The target is a SARP family transcriptional regulator from Pseudonocardiaceae, or possibly one domain of it. Its site combines a largely hydrophobic surface, where an extended binder loop lies, with a helix bearing arginines and a tryptophan, which faces the binder's helices.

Target sequence: MIFRVLGPQAGPRKPATLLATLLLHANAWVSLDELIDEIWQEQAVPVSAERNVRTYVWQLRQVVPQGRIDARPRSYRLHVAPGELDADVARALLDRSRGVTGAEAVGCLTAALELWRGTPFAELRAETAMTATAWLYELRWELRERLADAYTALGKHGEAIAVLRALTGEDPLREGAWARLVRALHAAGRRANALSEYRRVCDFLAAELGVGPGSELVRARREVAA

Starting binder sequence: SNNGKFRFIVLGPIDLSFFNIKYDWKNMKEKLKKEETEILESILELLEAALAGDEEDKEVVRELFPGMTEEEQKLMIKLVKEVLAER

Predicted complex (target, then binder):
Amino acid sequence: MIFRVLGPQAGPRKPATLLATLLLHANAWVSLDELIDEIWQEQAVPVSAERNVRTYVWQLRQVVPQGRIDARPRSYRLHVAPGELDADVARALLDRSRGVTGAEAVGCLTAALELWRGTPFAELRAETAMTATAWLYELRWELRERLADAYTALGKHGEAIAVLRALTGEDPLREGAWARLVRALHAAGRRANALSEYRRVCDFLAAELGVGPGSELVRARREVAA
Amino acid sequence: SNNGKFRFIVLGPIDLSFFNIKYDWKNMKEKLKKEETEILESILELLEAALAGDEEDKEVVRELFPGMTEEEQKLMIKLVKEVLAER
């Protein structure tokens, strides 16, 4: 069974937050205090919070496979097997994409990217999920860079440029995406655009960090001039 | 592809709207027998408070038992009490 997003008006929010907290700490005991804190967040904690958590656990036990949610005094634990997280599937598809070429690599990478349906651990406060969210952001970033590389290898420069423009717009301090963009524009015969983008990132690096371009970006510029 | 294997969603919001709103009353007593006494007592307390008019607990019941009528809540209370009495 796969749980999906229907938006803010769909499904119970408190049981979903409980499940997200257990997933964040998969296979480890989570204290009742942490569960209450995350479920009620900025709301007043009701007198019956501990009872309510027990009833939400019962609800979750009806939808996950049997035997997955353990209890002990003031703690709960969700058992997750290897490969059961959608993030695990995304990583497996990334790994598989490295062993194939062309359209098959694009297929693996796009299938992996389609698993993102919104913000990872969306039920949790950002502070709570910060480390996991950072890891998943980097996984998604790598998938997108590899997709641009796969498009480039196929000669599909327009598609590579589209991916790379999204990346450079999202995080303009990451020079690897800029270097790819410069090279993709050049390969597409858009030399003036390639030089313009190089100047743009150099101006941005100078303005934001007071530094010049790193070696990968400089190499991409030299390839365009050759 | 989805080949029937179970997967947890962490790459986006969790959607529990597929939670079963058609209650399997034939097997409900056996399902309840598998639960810890503390959980059963919590369900009982919740349902009794909601039926007695507690507005906060009525909201919790709507989350926990979507679509469950008051008559079905009374049936659940009866079943929970039977399981507890057998322990």

All structures and effects on binding described here are computed predictions, not laboratory measurements. Each mutant makes one replacement in the reference, the best binder so far, and is compared with it.

## Mutant 1: Glu45→Lys

Predicted binding worsens with Glu45→Lys. In the binder's second helix, Glu45 lies against target Arg51 and forms a salt bridge with it. Lysine hardly reaches that arginine and shares its charge, so the lost pairing probably accounts for the decline.

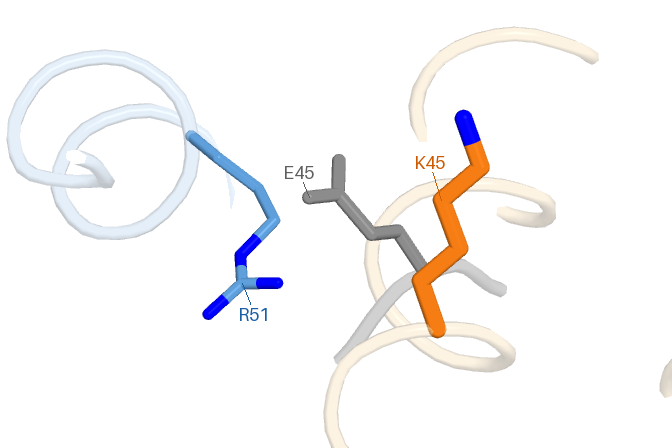
Glu45→Lys beside target Arg51, with the old side chain gray, the new one orange and the target blue. Throughout, dashed lines are the polar contacts of just the one model drawn; the text goes by what most predictions agree on, which may be fewer bonds.

## Mutant 2: Val10→Pro

Relative to the reference, Val10→Pro gives an equivalent predicted binder and is not kept. Proline has no amide hydrogen, and this loop position loses its backbone hydrogen bond to target Asp86. It trades target Leu23 for Leu85 but retains its packing and backbone bond with Phe121, which may be enough.

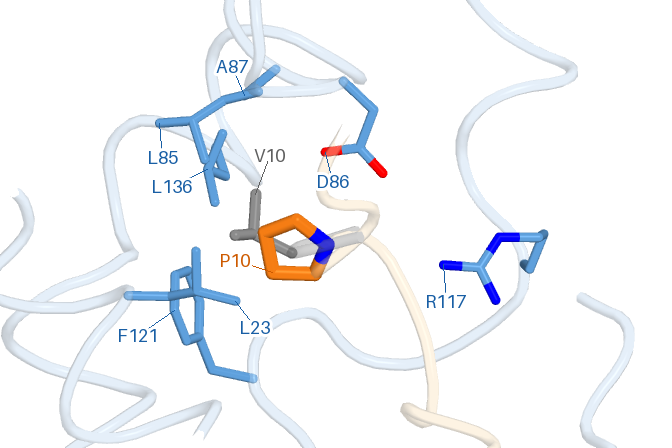
Val10→Pro among target Leu23, Leu85, Asp86 and Phe121.

## Mutant 3: Phe6→Val

Phe6→Val is expected to leave binding alone, so the reference stands. The smaller loop residue still meets target Pro65 and exchanges Val64 for Glu84, suggesting that an aromatic ring is unnecessary here.

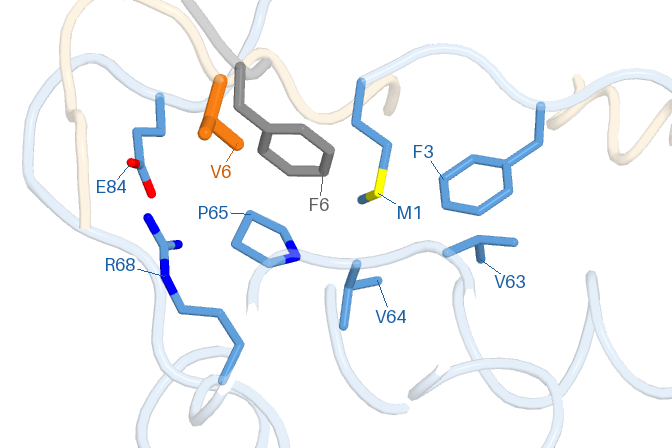
Phe6→Val near target Val64, Pro65 and Glu84.

## Mutant 4: Ser42→Ala

The modelled interaction gains strength with Ser42→Ala, and this mutant becomes the reference. Alanine gives up a hydrogen bond to target Arg54 but stays against Arg51 and Arg54, while binder Ile39 gains contact with target Val57. Alanine's greater helix propensity may steady the second helix enough to outweigh the lost bond.

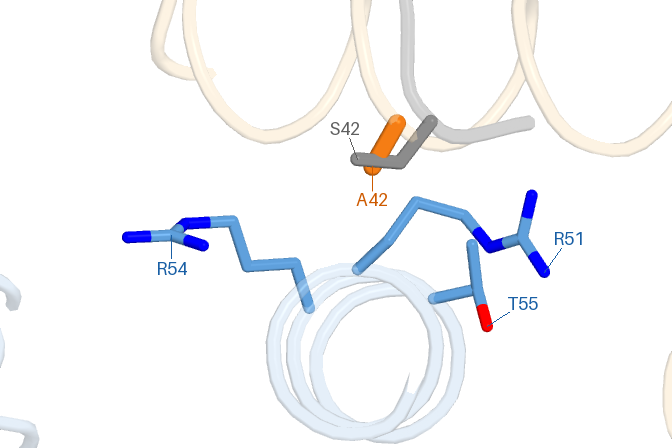
Ser42→Ala with target Arg51, Arg54 and Thr55.

## Mutant 5: Ile9→Asn

Ile9→Asn seems to help predicted binding and is carried forward. Both loop residues only graze target Leu23 and Asp86, and asparagine also brushes Arg117. Elsewhere, binder Glu63 gains contact with target Pro15 and a backbone hydrogen bond to Gln59. The local contacts do not explain the improvement.

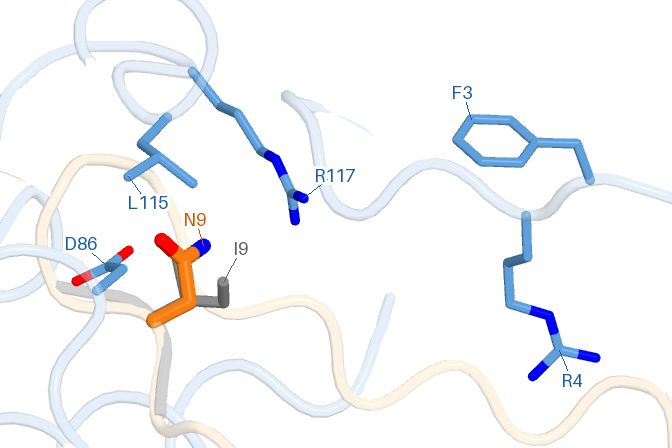
Ile9→Asn near target Asp86, Leu115 and Arg117.

## Mutant 6: Asn9→Pro

Predicted binding holds with Asn9→Pro, and Asn9 stays. Proline makes the same marginal contacts. A backbone hydrogen bond appears between binder Pro13 and target Arg117, while one between binder Leu11 and target Gly118 disappears. Asparagine's amide group therefore seems dispensable.

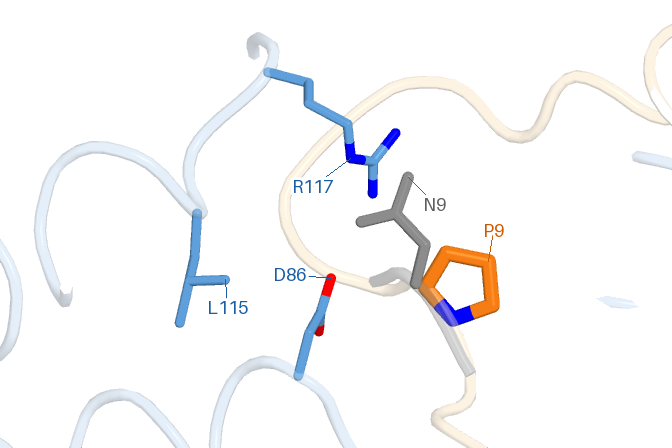
Asn9→Pro beside target Asp86, Leu115 and Arg117.

## Mutant 7: Glu63→Leu

Compared with the reference, Glu63→Leu is computed to bind about equally well and is not adopted. From the third helix, glutamate hydrogen-bonds to the backbone of target Arg13 and Lys14 and touches Pro12, Pro15 and Tyr56. Leucine rests only on target Gly11 and Pro12, so those polar bonds apparently bring little net benefit.

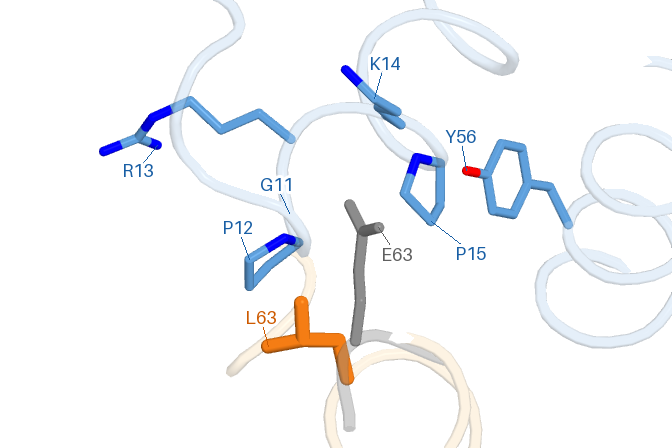
Glu63→Leu with target Gly11, Pro12, Arg13, Lys14, Pro15 and Tyr56.

## Mutant 8: Met76→Phe

Consider Met76→Phe, which tends to leave predicted binding unchanged and is set aside. Either side chain reaches target Trp58 from the fourth helix, and the ring finds no new partner.

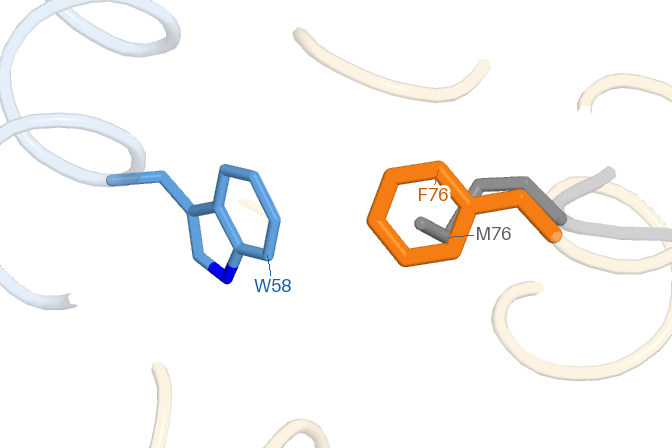
Met76→Phe beside target Trp58.

## Mutant 9: Ile39→Trp

The modelled interaction of the Ile39→Trp mutant loses strength against the reference. In the second helix, isoleucine fits against target Arg54, Val57 and Trp58. Tryptophan adds a hydrogen bond to target Thr55 but leaves Val57, and binder Glu36 loses its salt bridge to target Arg61. The bulky ring plausibly disturbs the neighbouring fit.

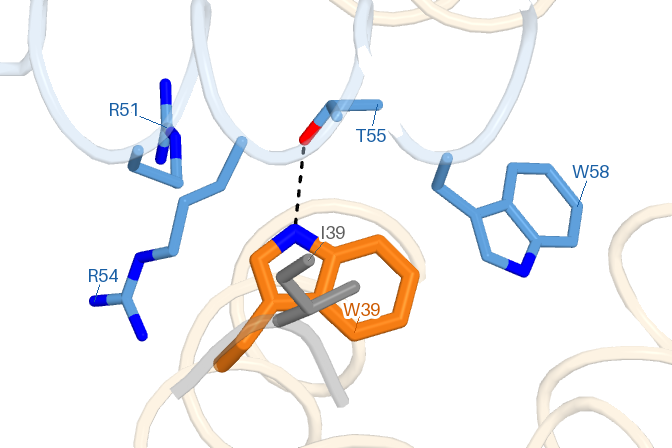
Ile39→Trp near target Arg54, Thr55 and Trp58, with the old binder overlaid on the new pose.

## Mutant 10: Asn9→Arg

Asn9→Arg seems not to matter for predicted binding, so Asn9 remains. Arginine gains packing and a backbone hydrogen bond with target Arg117, but brings like charges together. Since asparagine, proline and arginine perform similarly, the earlier gain may owe more to removing isoleucine than to any particular successor.

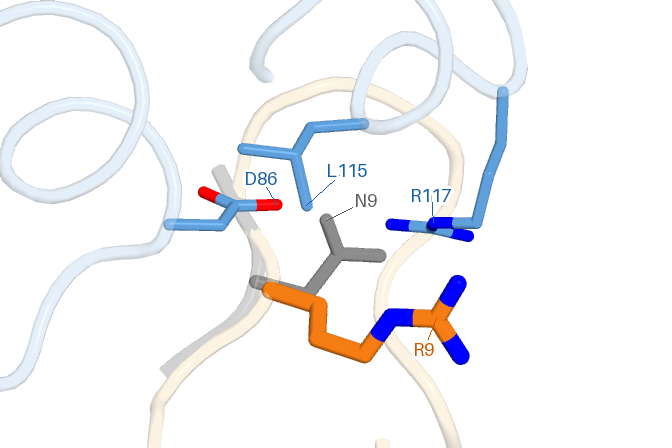
Asn9→Arg with target Asp86, Leu115 and Arg117.

## Mutant 11: Asp57→Arg

Predicted binding worsens sharply with Asp57→Arg. Aspartate in the third helix forms a salt bridge with target Arg51. Arginine puts a positive charge there instead, and binder Leu46 also loses contact with target Arg51. New hydrogen bonds to target Ser48 and Asn52 apparently cannot offset the switch from attraction to repulsion.

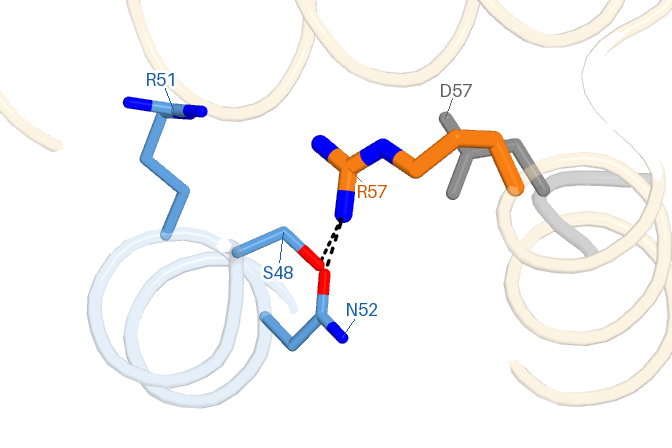
Asp57→Arg among target Ser48, Arg51 and Asn52.

## Mutant 12: Leu64→Met

Leu64→Met yields a predicted binder on a par with the reference and is not retained. At the end of the third helix, both residues contact target Thr55, Tyr56 and Gln59. Methionine adds target Trp58 but lacks the backbone hydrogen bond to Gln59, and either hydrophobic side chain seems adequate.

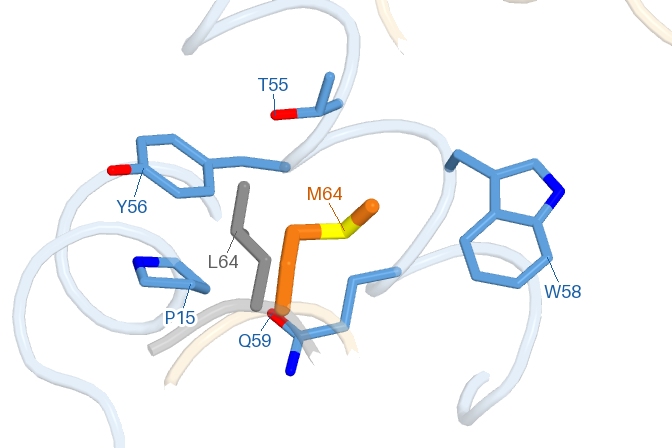
Leu64→Met with target Thr55, Tyr56, Trp58 and Gln59.

## Mutant 13: Phe65→Leu

Phe65→Leu is expected to have little effect on binding, leaving the reference in place. Leucine preserves this loop position's contact with target Trp58, suggesting that a nonpolar surface suffices without aromaticity.

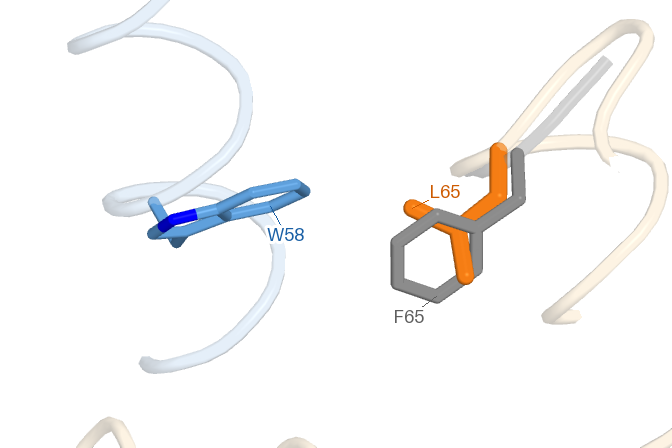
Phe65→Leu beside target Trp58.

## Mutant 14: Val10→Trp

The computed interaction of the Val10→Trp mutant is weaker than the reference's. Tryptophan reaches further, to target Leu85, Ala87 and Leu136, and hydrogen-bonds to the Leu23 backbone. However, its backbone bond with target Phe121 is lost, as is that between binder Leu11 and target Gly118. Its bulk may displace the loop, whereas compact proline preserves the bond to target Phe121.

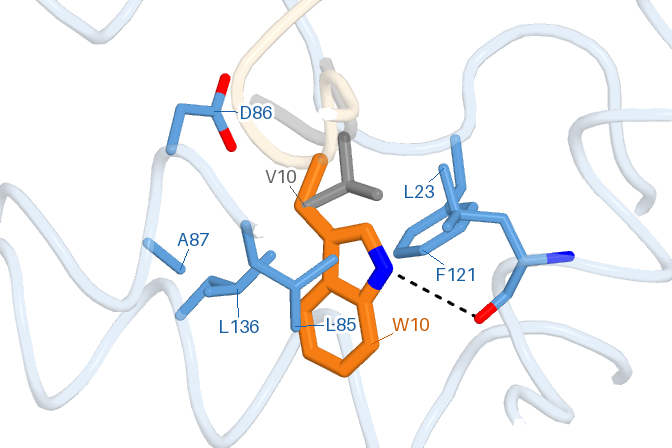
Val10→Trp among target Leu23, Leu85, Ala87, Phe121 and Leu136.

## Mutant 15: Ile39→Tyr

Ile39→Tyr appears to hurt predicted binding severely. Tyrosine keeps isoleucine's partners and hydrogen-bonds to target Arg61, but binder Glu35 and Glu36 both lose their salt bridges to that arginine. A new bridge from binder Glu38 to target Arg54 does not appear to compensate. Both aromatic replacements thus disrupt charge pairing at target Arg61, a plausible shared cause of their decline.

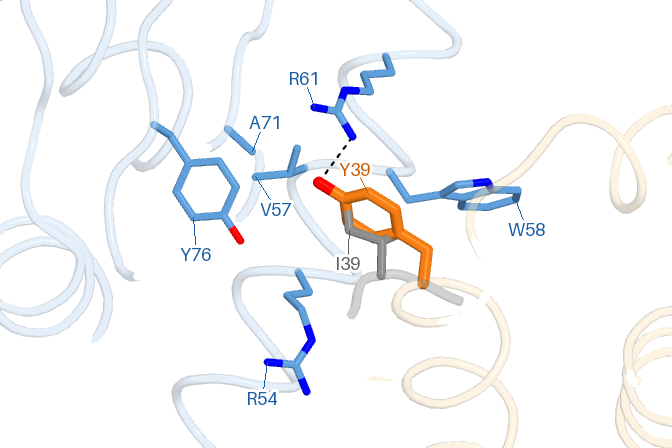
Ile39→Tyr with target Arg54, Val57, Trp58 and Arg61.

## Mutant 16: Phe18→Ile

Predicted binding improves with Phe18→Ile, which is kept. Phenylalanine in this loop lies against target Pro12 and Gln59, whereas isoleucine only skims Leu19 and Val63. Binder Phe19 takes over target Pro15 and Ala16 from binder Leu16 and also reaches target Gln59. The benefit may therefore come from repacking of the neighbouring residues.

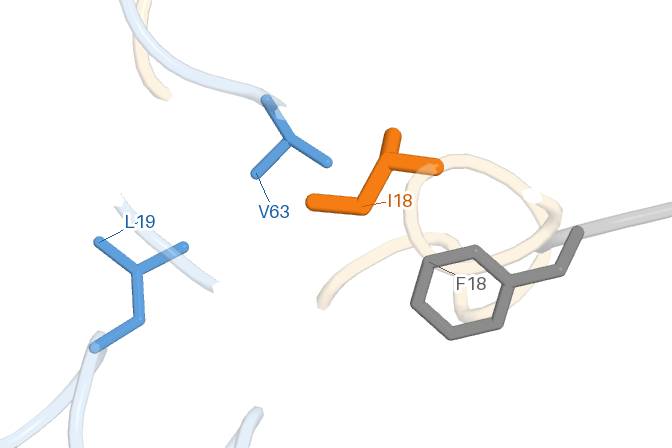
Phe18→Ile near target Leu19 and Val63, with the old binder overlaid on the new pose.

## The resulting design

The best design overall is Ile9→Asn/Phe18→Ile/Ser42→Ala. It is predicted to bind far better than the start, and its interface is modelled with confidence.

Final binder sequence: SNNGKFRFNVLGPIDLSIFNIKYDWKNMKEKLKKEETEILEAILELLEAALAGDEEDKEVVRELFPGMTEEEQKLMIKLVKEVLAER

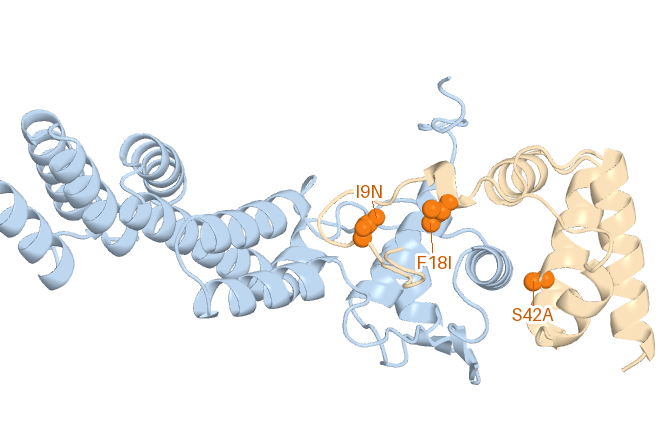
The final complex, with the target pale blue, the binder pale orange and the Ile9→Asn/Phe18→Ile/Ser42→Ala side chains as orange spheres.

## What the predictions favor

The predictions favor a binder loop that pairs its backbone with target Glu84, Asp86, Arg117, Gly118 and Phe121. Binder Phe8, Val10, Leu11, Ile14 and Phe19 supply hydrophobic packing, although only Val10 is varied. Position 10 suits a compact residue rather than tryptophan. Position 9 accepts asparagine, proline or arginine, and position 18 prefers isoleucine to phenylalanine.

Along the target helix, the favored binder places acidic residues at 45 and 57 opposite target Arg51, and at 35 and 36 opposite target Arg61. It has alanine at 42, isoleucine at 39, and nonpolar side chains, with some latitude, at 64, 65 and 76 around target Trp58. Positive charge at binder positions 45 or 57 and large aromatics at 39 are best avoided: added contacts tend not to help predicted binding when they cost existing salt bridges or backbone pairing.